# Shaping a minibinder against HlyU

The target is the transcriptional activator HlyU from Pararhizobium, or possibly one domain of it. The site is a surface of beta strands, bordered by loops and part of a helix.

Target sequence: MISFLKKMFGGSEGGEPEAKSGGEAAGSENYRDCTIVATPMRADSQWRLAGRITKQIDGETVERAFIRADLFASKDEAASFSLSKGRQIIDQNPALFAPGSNENV

The binder is a helical miniprotein of 73 residues.

Starting sequence: SERMKIKRIVKELMEIMKKYGMSKNLIDNIDDLGKDPKLTLKSLAPTIEFVISLSKDPKMKKELEKLKKEAES

Predicted complex (target, then binder):
Amino acid sequence: MISFLKKMFGGSEGGEPEAKSGGEAAGSENYRDCTIVATPMRADSQWRLAGRITKQIDGETVERAFIRADLFASKDEAASFSLSKGRQIIDQNPALFAPGSNENV
Amino acid sequence: SERMKIKRIVKELMEIMKKYGMSKNLIDNIDDLGKDPKLTLKSLAPTIEFVISLSKDPKMKKELEKLKKEAES
């Protein structure tokens, strides 16, 4: 089992901690028993919509990651839209964490 | 050319993702991202790192790290 935290810290040695995994954590919110974390990804001078949705199931954190082609001029803007997309995904996918569902969205 | 290199790397990324059973939705979103004519090699390495962070298989991680180095070269 590979934890979310181990992946975030495992790729950086003496470097920049924000860039050690795909996307940078830039905000979070609780929504309908889930946690949404915005992880927008730098793309040259712009920021790509990306994030993760997590839920506690039987004492374990289950994660569904998402990425979209959308680009924004600022990291904060990308983070805001990433959180909004996360809410949309939760609302539109009531079986998001059910057995046999898509692992990532 | 840079664009041909980008297309080849995105295709190889998707093939690795399929090989290791990653979700169709994620692969389709990578495909959509790869069709953006403004995609650059500099943005590919973070995209590959995103997929690495989701990988549970050390062999998959090795293949993706090699691909990431190719995107950075």

All structures and effects on binding here are computational judgments from a predicted interface, not measurements. Each step alters the parent sequence, the best design so far, and its changes carry forward only if the variant ranks higher.

## 1. Position 30

What happens when binder isoleucine 30, in helix 2, changes to leucine?

Result: The variant ranks lower. Ile30 only grazes target Ile67, yet with Leu30 the binder cannot be placed reliably. So faint a contact does not explain the loss.

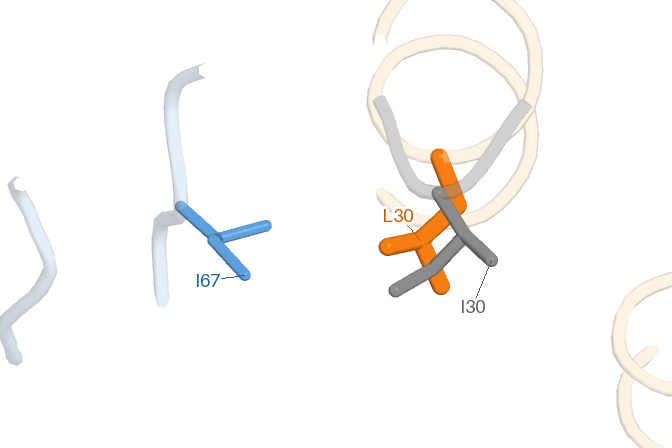
Isoleucine 30 to leucine near target Ile67, with the old side chain gray, the new one orange and target residues blue. Each close-up shows one of several predicted models, with close polar atoms joined by dashes; the description keeps to bonds found in a majority of the models.

## 2. Position 25

What does changing asparagine 25 to leucine do in helix 2?

Result: It is predicted to bind far better and becomes the parent sequence. Asn25 rests on target Val105, whereas Leu25 meets Ile89 in the target's helix, and the binder shifts.

Binder Leu26 gains target Ala65, and binder Phe50 gains target Ala50. Binder Asn29 leaves target Arg68 and Val105 to hydrogen bond with the Ile67 backbone, while binder Ser23 loses its bond to target Asn104. Leucine's nonpolar side chain probably suits Ile89 and favors this new seating on the strands.

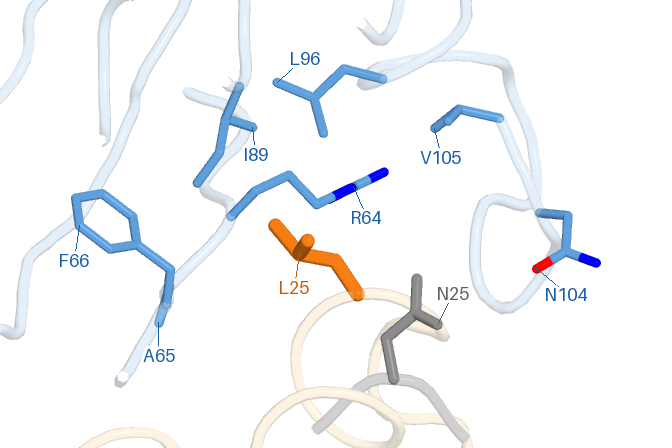
Asparagine 25 to leucine, with target Ala65, Ile89, Leu96 and Val105.

## 3. Positions 26 and 29

How does helix 2 take leucine 26 to methionine with asparagine 29 to serine?

Result: The pair is computed to be unfavorable. Met26 keeps target Ala65 and Phe66 and adds Ile67, while Ser29 preserves the packing and backbone hydrogen bond with that same Ile67. These contacts offer no clear reason for the decline.

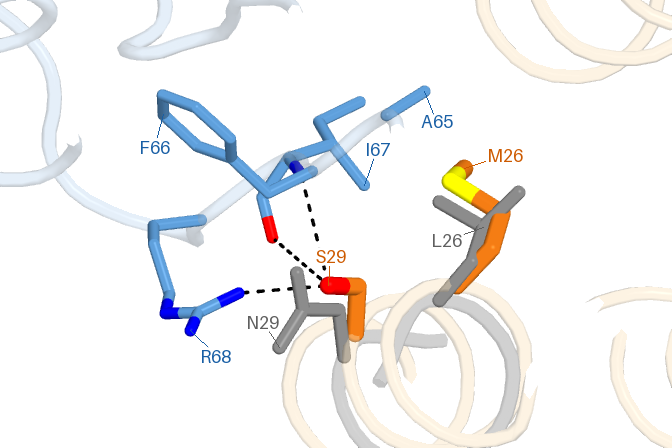
Leucine 26 to methionine and asparagine 29 to serine, with target Ala65 through Arg68.

## 4. Position 25

What follows from enlarging leucine 25 to tryptophan?

Result: The change is expected to reduce affinity. Trp25 retains target Ile89, reaches Arg64 and Leu96, and hydrogen bonds to the Ala65 backbone. However, binder Asn29 stops packing against target Ile67. The large ring may gain its contacts by disturbing the fit of helix 2.

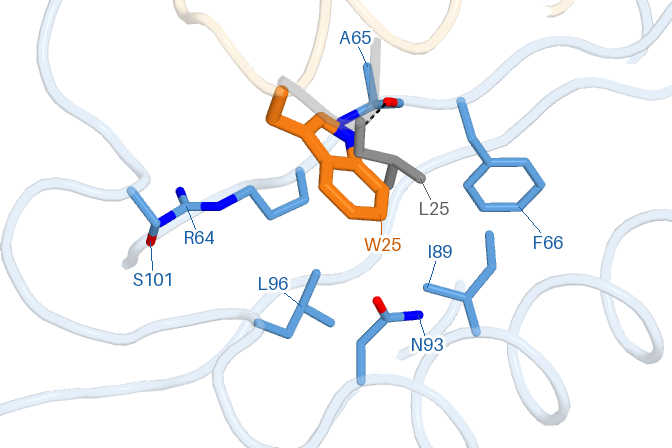
Leucine 25 to tryptophan, with target Arg64, Ala65, Ile89 and Leu96.

## 5. Position 24

Next door, what does lysine 24 to asparagine do?

Result: This design ranks far lower. Lys24 lies against target Glu103 and Asn104, hydrogen bonding to the latter; Asn24 instead bonds through its backbone to target Arg64. The binder moves, parting its Leu25 from target Ile89 and its Asn29 from target Ile67. A long, positive side chain beside Glu103 may help hold the parent's orientation.

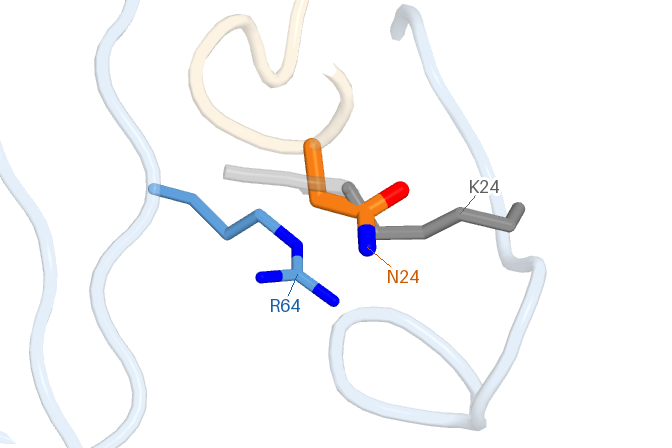
Lysine 24 to asparagine near target Arg64, with the old binder laid onto the new pose.

## 6. Positions 50 and 54

In helix 3, what comes of phenylalanine 50 to valine with leucine 54 to methionine?

Result: Predicted binding is far worse, and no dependable pose emerges. In the parent sequence, Phe50 covers target Met41, Ala50 and Ile67, and Leu54 sits on target Ala65. Valine is probably too short to span that patch, though either change could be responsible.

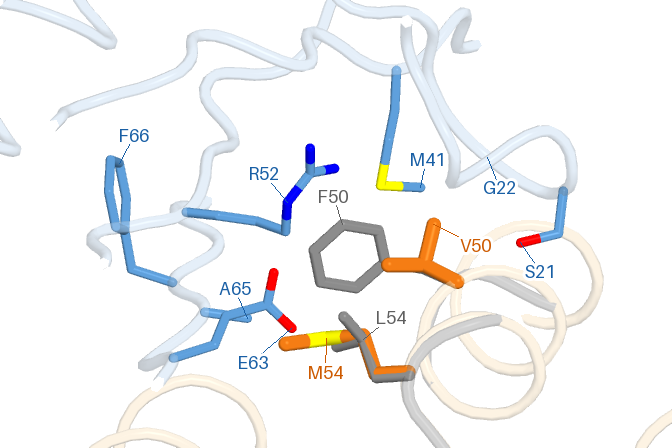
Phenylalanine 50 to valine and leucine 54 to methionine, laid onto the parent's pose near target Met41, Ala65 and Phe66.

## 7. Positions 29 and 50

How do asparagine 29 to valine and phenylalanine 50 to isoleucine fare together?

Result: They are computed to be highly unfavorable, leaving the binder's position uncertain. Valine's side chain cannot make Asn29's hydrogen bond to the target Ile67 backbone, and isoleucine lacks the flat ring that lies on target Met41, Ala50 and Ile67. Both losses may matter.

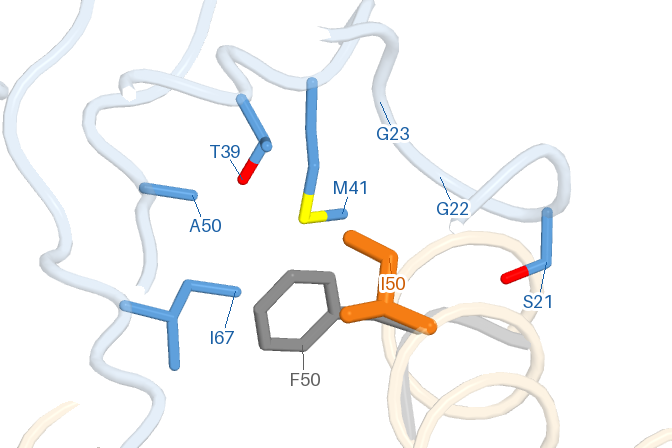
Phenylalanine 50 to isoleucine, laid onto the parent's pose near target Met41, Ala50 and Ile67.

## 8. Positions 25, 26 and 42

What if we change leucine 25 to tyrosine, leucine 26 to methionine and lysine 42 to glutamate?

Result: The variant is far inferior by the score and has no trustworthy pose. The original leucines contact target Ile89, Ala65 and Phe66, and Lys42 forms a salt bridge with target Asp44. Glutamate might repel that aspartate, but its effect cannot be separated from the others.

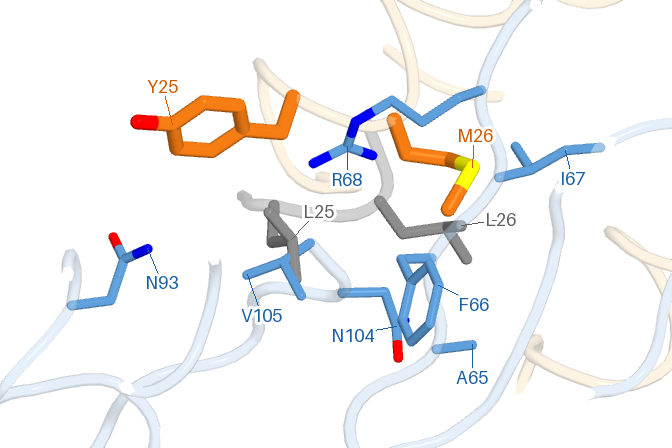
Leucine 25 to tyrosine and leucine 26 to methionine, with target Ala65, Phe66, Ile67 and Val105.

## 9. Positions 33, 36 and 50

Where do leucine 33 to valine, aspartate 36 to tyrosine and phenylalanine 50 to tyrosine take us?

Result: The combination ranks lower. Val33 keeps target Ala69 but trades Ile67 for Arg68, and Tyr36, in a loop, settles against target Ala69. Tyr50 keeps the ring's partners, adds target Gly22, and hydrogen bonds to the Gly51 and Phe66 backbones. Burying a hydroxyl or shortening residue 33 may cost more than the new contacts repay.

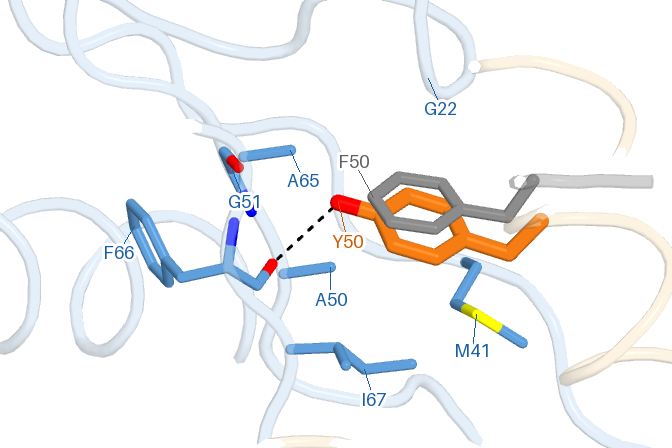
Phenylalanine 50 to tyrosine, with target Met41, Ala50, Gly51, Phe66 and Ile67.

## 10. Position 49

What is the effect of glutamate 49 to threonine in helix 3?

Result: The ranking is about the same, so the parent sequence stays. Glu49 leans on target Ser21, while Thr49 only brushes target Ser21 and Gly22. This loop contact seems to contribute little.

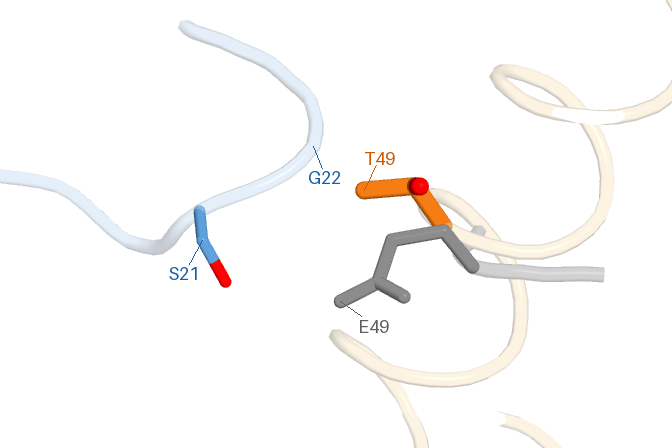
Glutamate 49 to threonine, with target Ser21 and Gly22.

## 11. Positions 21 and 22

In the loop before helix 2, what do glycine 21 to asparagine and methionine 22 to leucine do?

Result: The pair is expected to enhance affinity, and both changes enter the parent sequence. The old residues hardly reach target Asn102. Now Asn21 forms a backbone-to-backbone hydrogen bond with it, and binder Leu22, Leu26 and Leu54 all meet target Val105. Gathering leucines around the target's terminal valine plausibly helps, though neither change is tested alone.

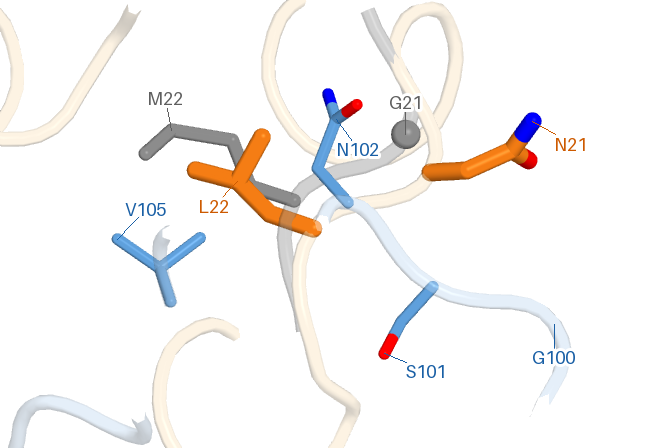
Glycine 21 to asparagine and methionine 22 to leucine, with target Asn102 and Val105.

## 12. Positions 21, 29 and 54

What should we expect from asparagine 21 to leucine, asparagine 29 to alanine and leucine 54 to glutamate?

Result: The design is predicted to bind far worse, with no reliable placement. Alanine cannot supply Asn29's side-chain bond to target Ile67, and glutamate brings charge where Leu54 meets target Ala65 and Val105. Either could hurt. Binder residue 21 bonds to target Asn102 through its backbone, so its part is less clear.

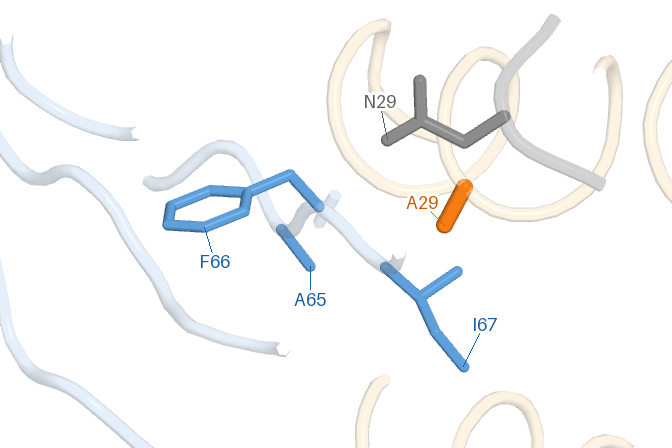
Asparagine 29 to alanine, laid onto the parent's pose near target Ala65, Phe66 and Ile67.

## 13. Positions 47, 50 and 51

How does helix 3 respond to threonine 47 to isoleucine, phenylalanine 50 to tryptophan and valine 51 to isoleucine?

Result: The trio is superior by the score and gives the new parent sequence. Trp50 covers the same target residues as Phe50 (Gly22, Met41, Ala50, Ala65, Phe66 and Ile67) and adds a hydrogen bond to the Gly22 backbone. Binder Ser53 gains a bond to target Ser21, and binder Leu54 reaches target Gly22.

Ile47 only skims the target, and residue 51 makes no lasting contact before or after. Tryptophan, a broad ring with an NH donor, is a plausible explanation, but the credit belongs to the group.

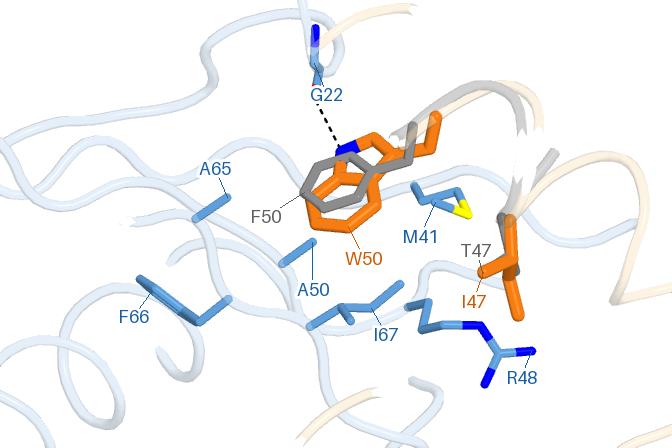
Phenylalanine 50 to tryptophan and threonine 47 to isoleucine, with target Gly22, Met41, Arg48 and Ile67.

## 14. Positions 2, 25 and 29

What about glutamate 2 to lysine, leucine 25 to asparagine and asparagine 29 to glutamine?

Result: Affinity is expected to fall sharply. Binder residue 2 has no stable target contact either way. Residue 25 leaves target Ile89 and Leu96 for Val105, and binder Leu26 loses target Ala65. Gln29 keeps target Ile67 and adds bonds to Arg68 and Val105. This resembles step 2 in reverse, suggesting that losing Leu25 contributes.

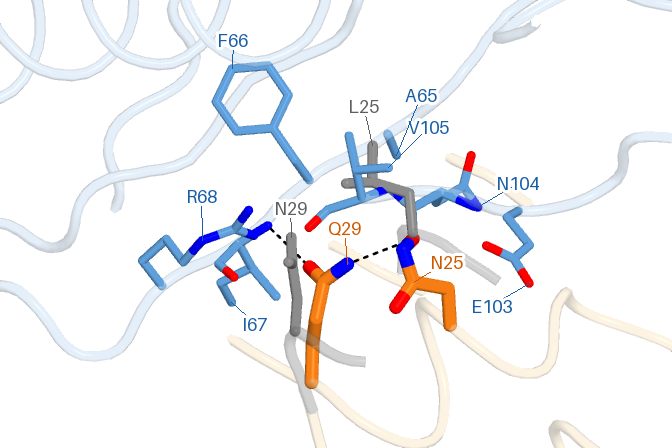
Leucine 25 to asparagine and asparagine 29 to glutamine, with target Ile67, Arg68 and Val105.

## 15. Positions 26, 29 and 53

How do leucine 26 to threonine, asparagine 29 to glutamine and serine 53 to glutamate compare with the parent sequence?

Result: Together they rank far lower. Thr26 exchanges packing on target Ala65 and Val105 for a bond to the Ala65 backbone. Gln29 still bonds to target Ile67 but lies against Phe66. Glu53 loses serine's hydrogen bonds to target Ser21 and Gly22. The interface appears to loosen along both helices.

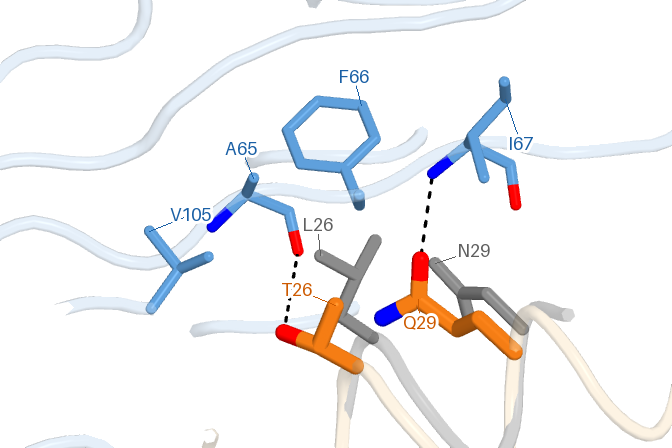
Leucine 26 to threonine and asparagine 29 to glutamine, with target Ala65, Phe66, Ile67 and Val105.

## 16. Position 43

What does serine 43 to tyrosine do near the start of helix 3?

Result: Predicted binding is essentially unchanged, and the parent sequence is kept. Ser43 scarcely meets target Arg48; Tyr43 rests on target Ala43 and hydrogen bonds to Asp44. Meanwhile binder Ser53 loses its bond to target Ser21, so gains and losses may cancel.

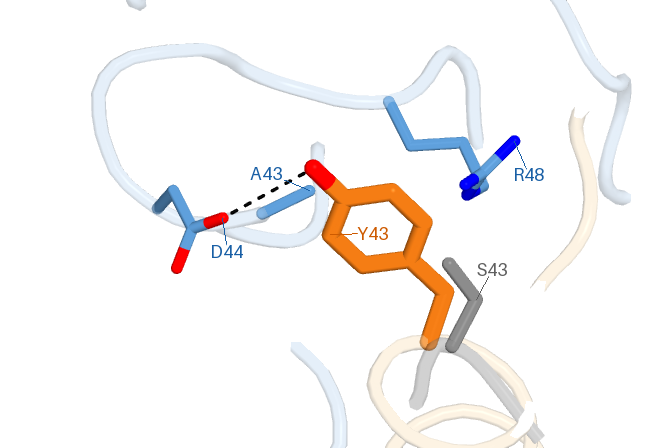
Serine 43 to tyrosine, with target Ala43, Asp44 and Arg48.

## 17. Positions 20, 22 and 33

What happens with tyrosine 20 to leucine, leucine 22 to phenylalanine and leucine 33 to phenylalanine?

Result: The set is computed to be unfavorable. Leu20 keeps its backbone bond to target Asn104, and Phe22 presses more closely on target Asn104 and Val105. Phe33 adds target Arg48 and Arg68 to Ile67 and Ala69. Yet binder Asp36 loses target Ala69, and binder Ser53 loses its bonds to target Ser21 and Gly22. The added bulk may upset the fit elsewhere.

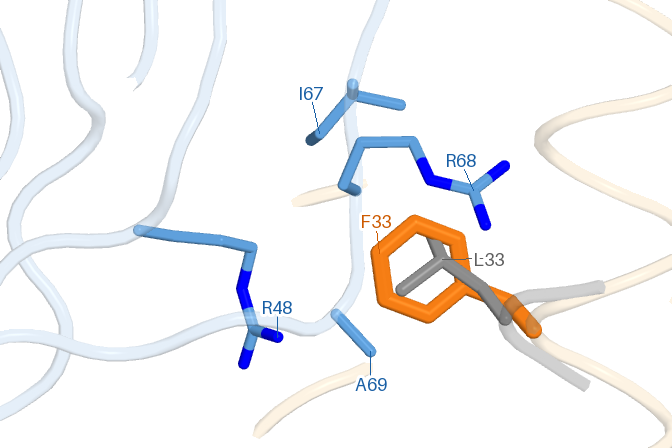
Leucine 33 to phenylalanine, with target Arg48, Ile67, Arg68 and Ala69.

## 18. Positions 20, 26 and 47

What comes of tyrosine 20 to arginine, leucine 26 to aspartate and isoleucine 47 to leucine?

Result: The variant is far inferior by the score, and its pose is unresolved. In the parent sequence, Tyr20 bonds to target Asn104 through its backbone, and Ile47 makes only glancing contacts. Asp26 is the likeliest culprit, since it would put charge against nonpolar target Ala65 and Val105, but it is not tested alone.

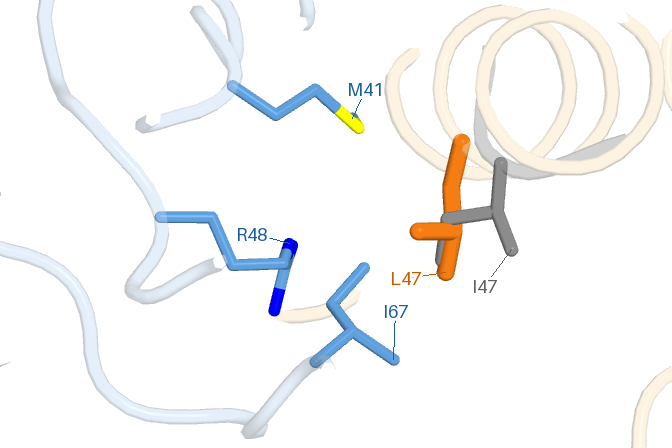
Isoleucine 47 to leucine, with target Met41, Arg48 and Ile67.

## 19. Position 30

How does isoleucine 30 to glutamate fare?

Result: It is predicted to bind far worse, with no convincing pose. Ile30's light touch on target Ile67 does not account for this. Since leucine also ranks lower here, isoleucine's shape and nonpolar character may support the binder's own helix packing.

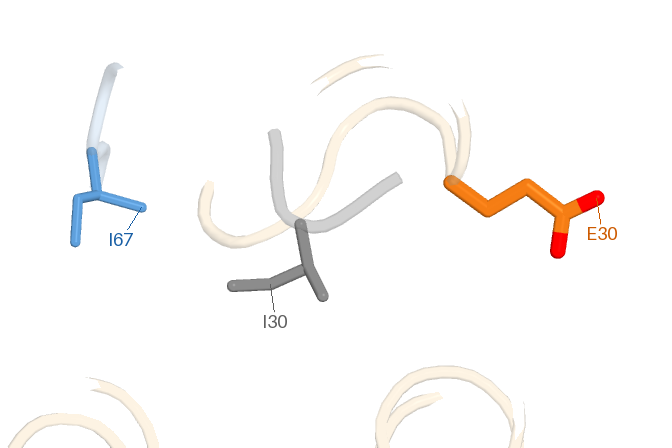
Isoleucine 30 to glutamate, laid onto the parent's pose near target Ile67.

## What does this target want from a binder?

The best design comes from step 13 and carries Asn21, Leu22, Leu25, Ile47, Trp50 and Ile51. It ranks far higher than the start, and its interface is predicted with confidence.

Final sequence: SERMKIKRIVKELMEIMKKYNLSKLLIDNIDDLGKDPKLTLKSLAPIIEWIISLSKDPKMKKELEKLKKEAES

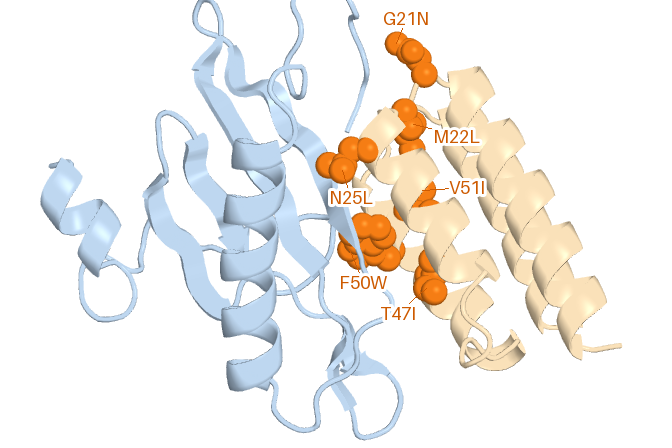
The whole final complex, with the target pale blue, the binder pale orange and side chains that differ from the start as orange spheres.

The predictions favor nonpolar cover for the target's strands and their neighbors. On helix 2, that means Leu25 against target Ile89 and Leu96, Leu26 against target Ala65 and Val105, and Leu33 against target Ile67 and Ala69. Leu25 has the clearest support, outranking both asparagine and tryptophan in single changes. On helix 3, they favor a large aromatic residue at 50, tryptophan in the best design, over target Met41, Ala50 and Ile67, with binder Leu54 alongside.

Polar contacts accompany this packing. Binder Asn29 bonds to the target Ile67 backbone, and every variant replacing it ranks lower, though always with other changes. Binder residues 20, 21 and 23 use their backbones to hold the target's tail, binder Ser53 bonds to target Ser21 and Gly22, and binder Asp32 pairs with target Arg68.

The predictions also favor keeping binder Lys24 and Ile30. With less certainty, because the changes come in groups, they argue against polar or charged residues at 26 and 54 and small branched ones at 50. Bulk added merely to touch more of the target is best avoided: several variants gain contacts yet rank no higher than the parent sequence.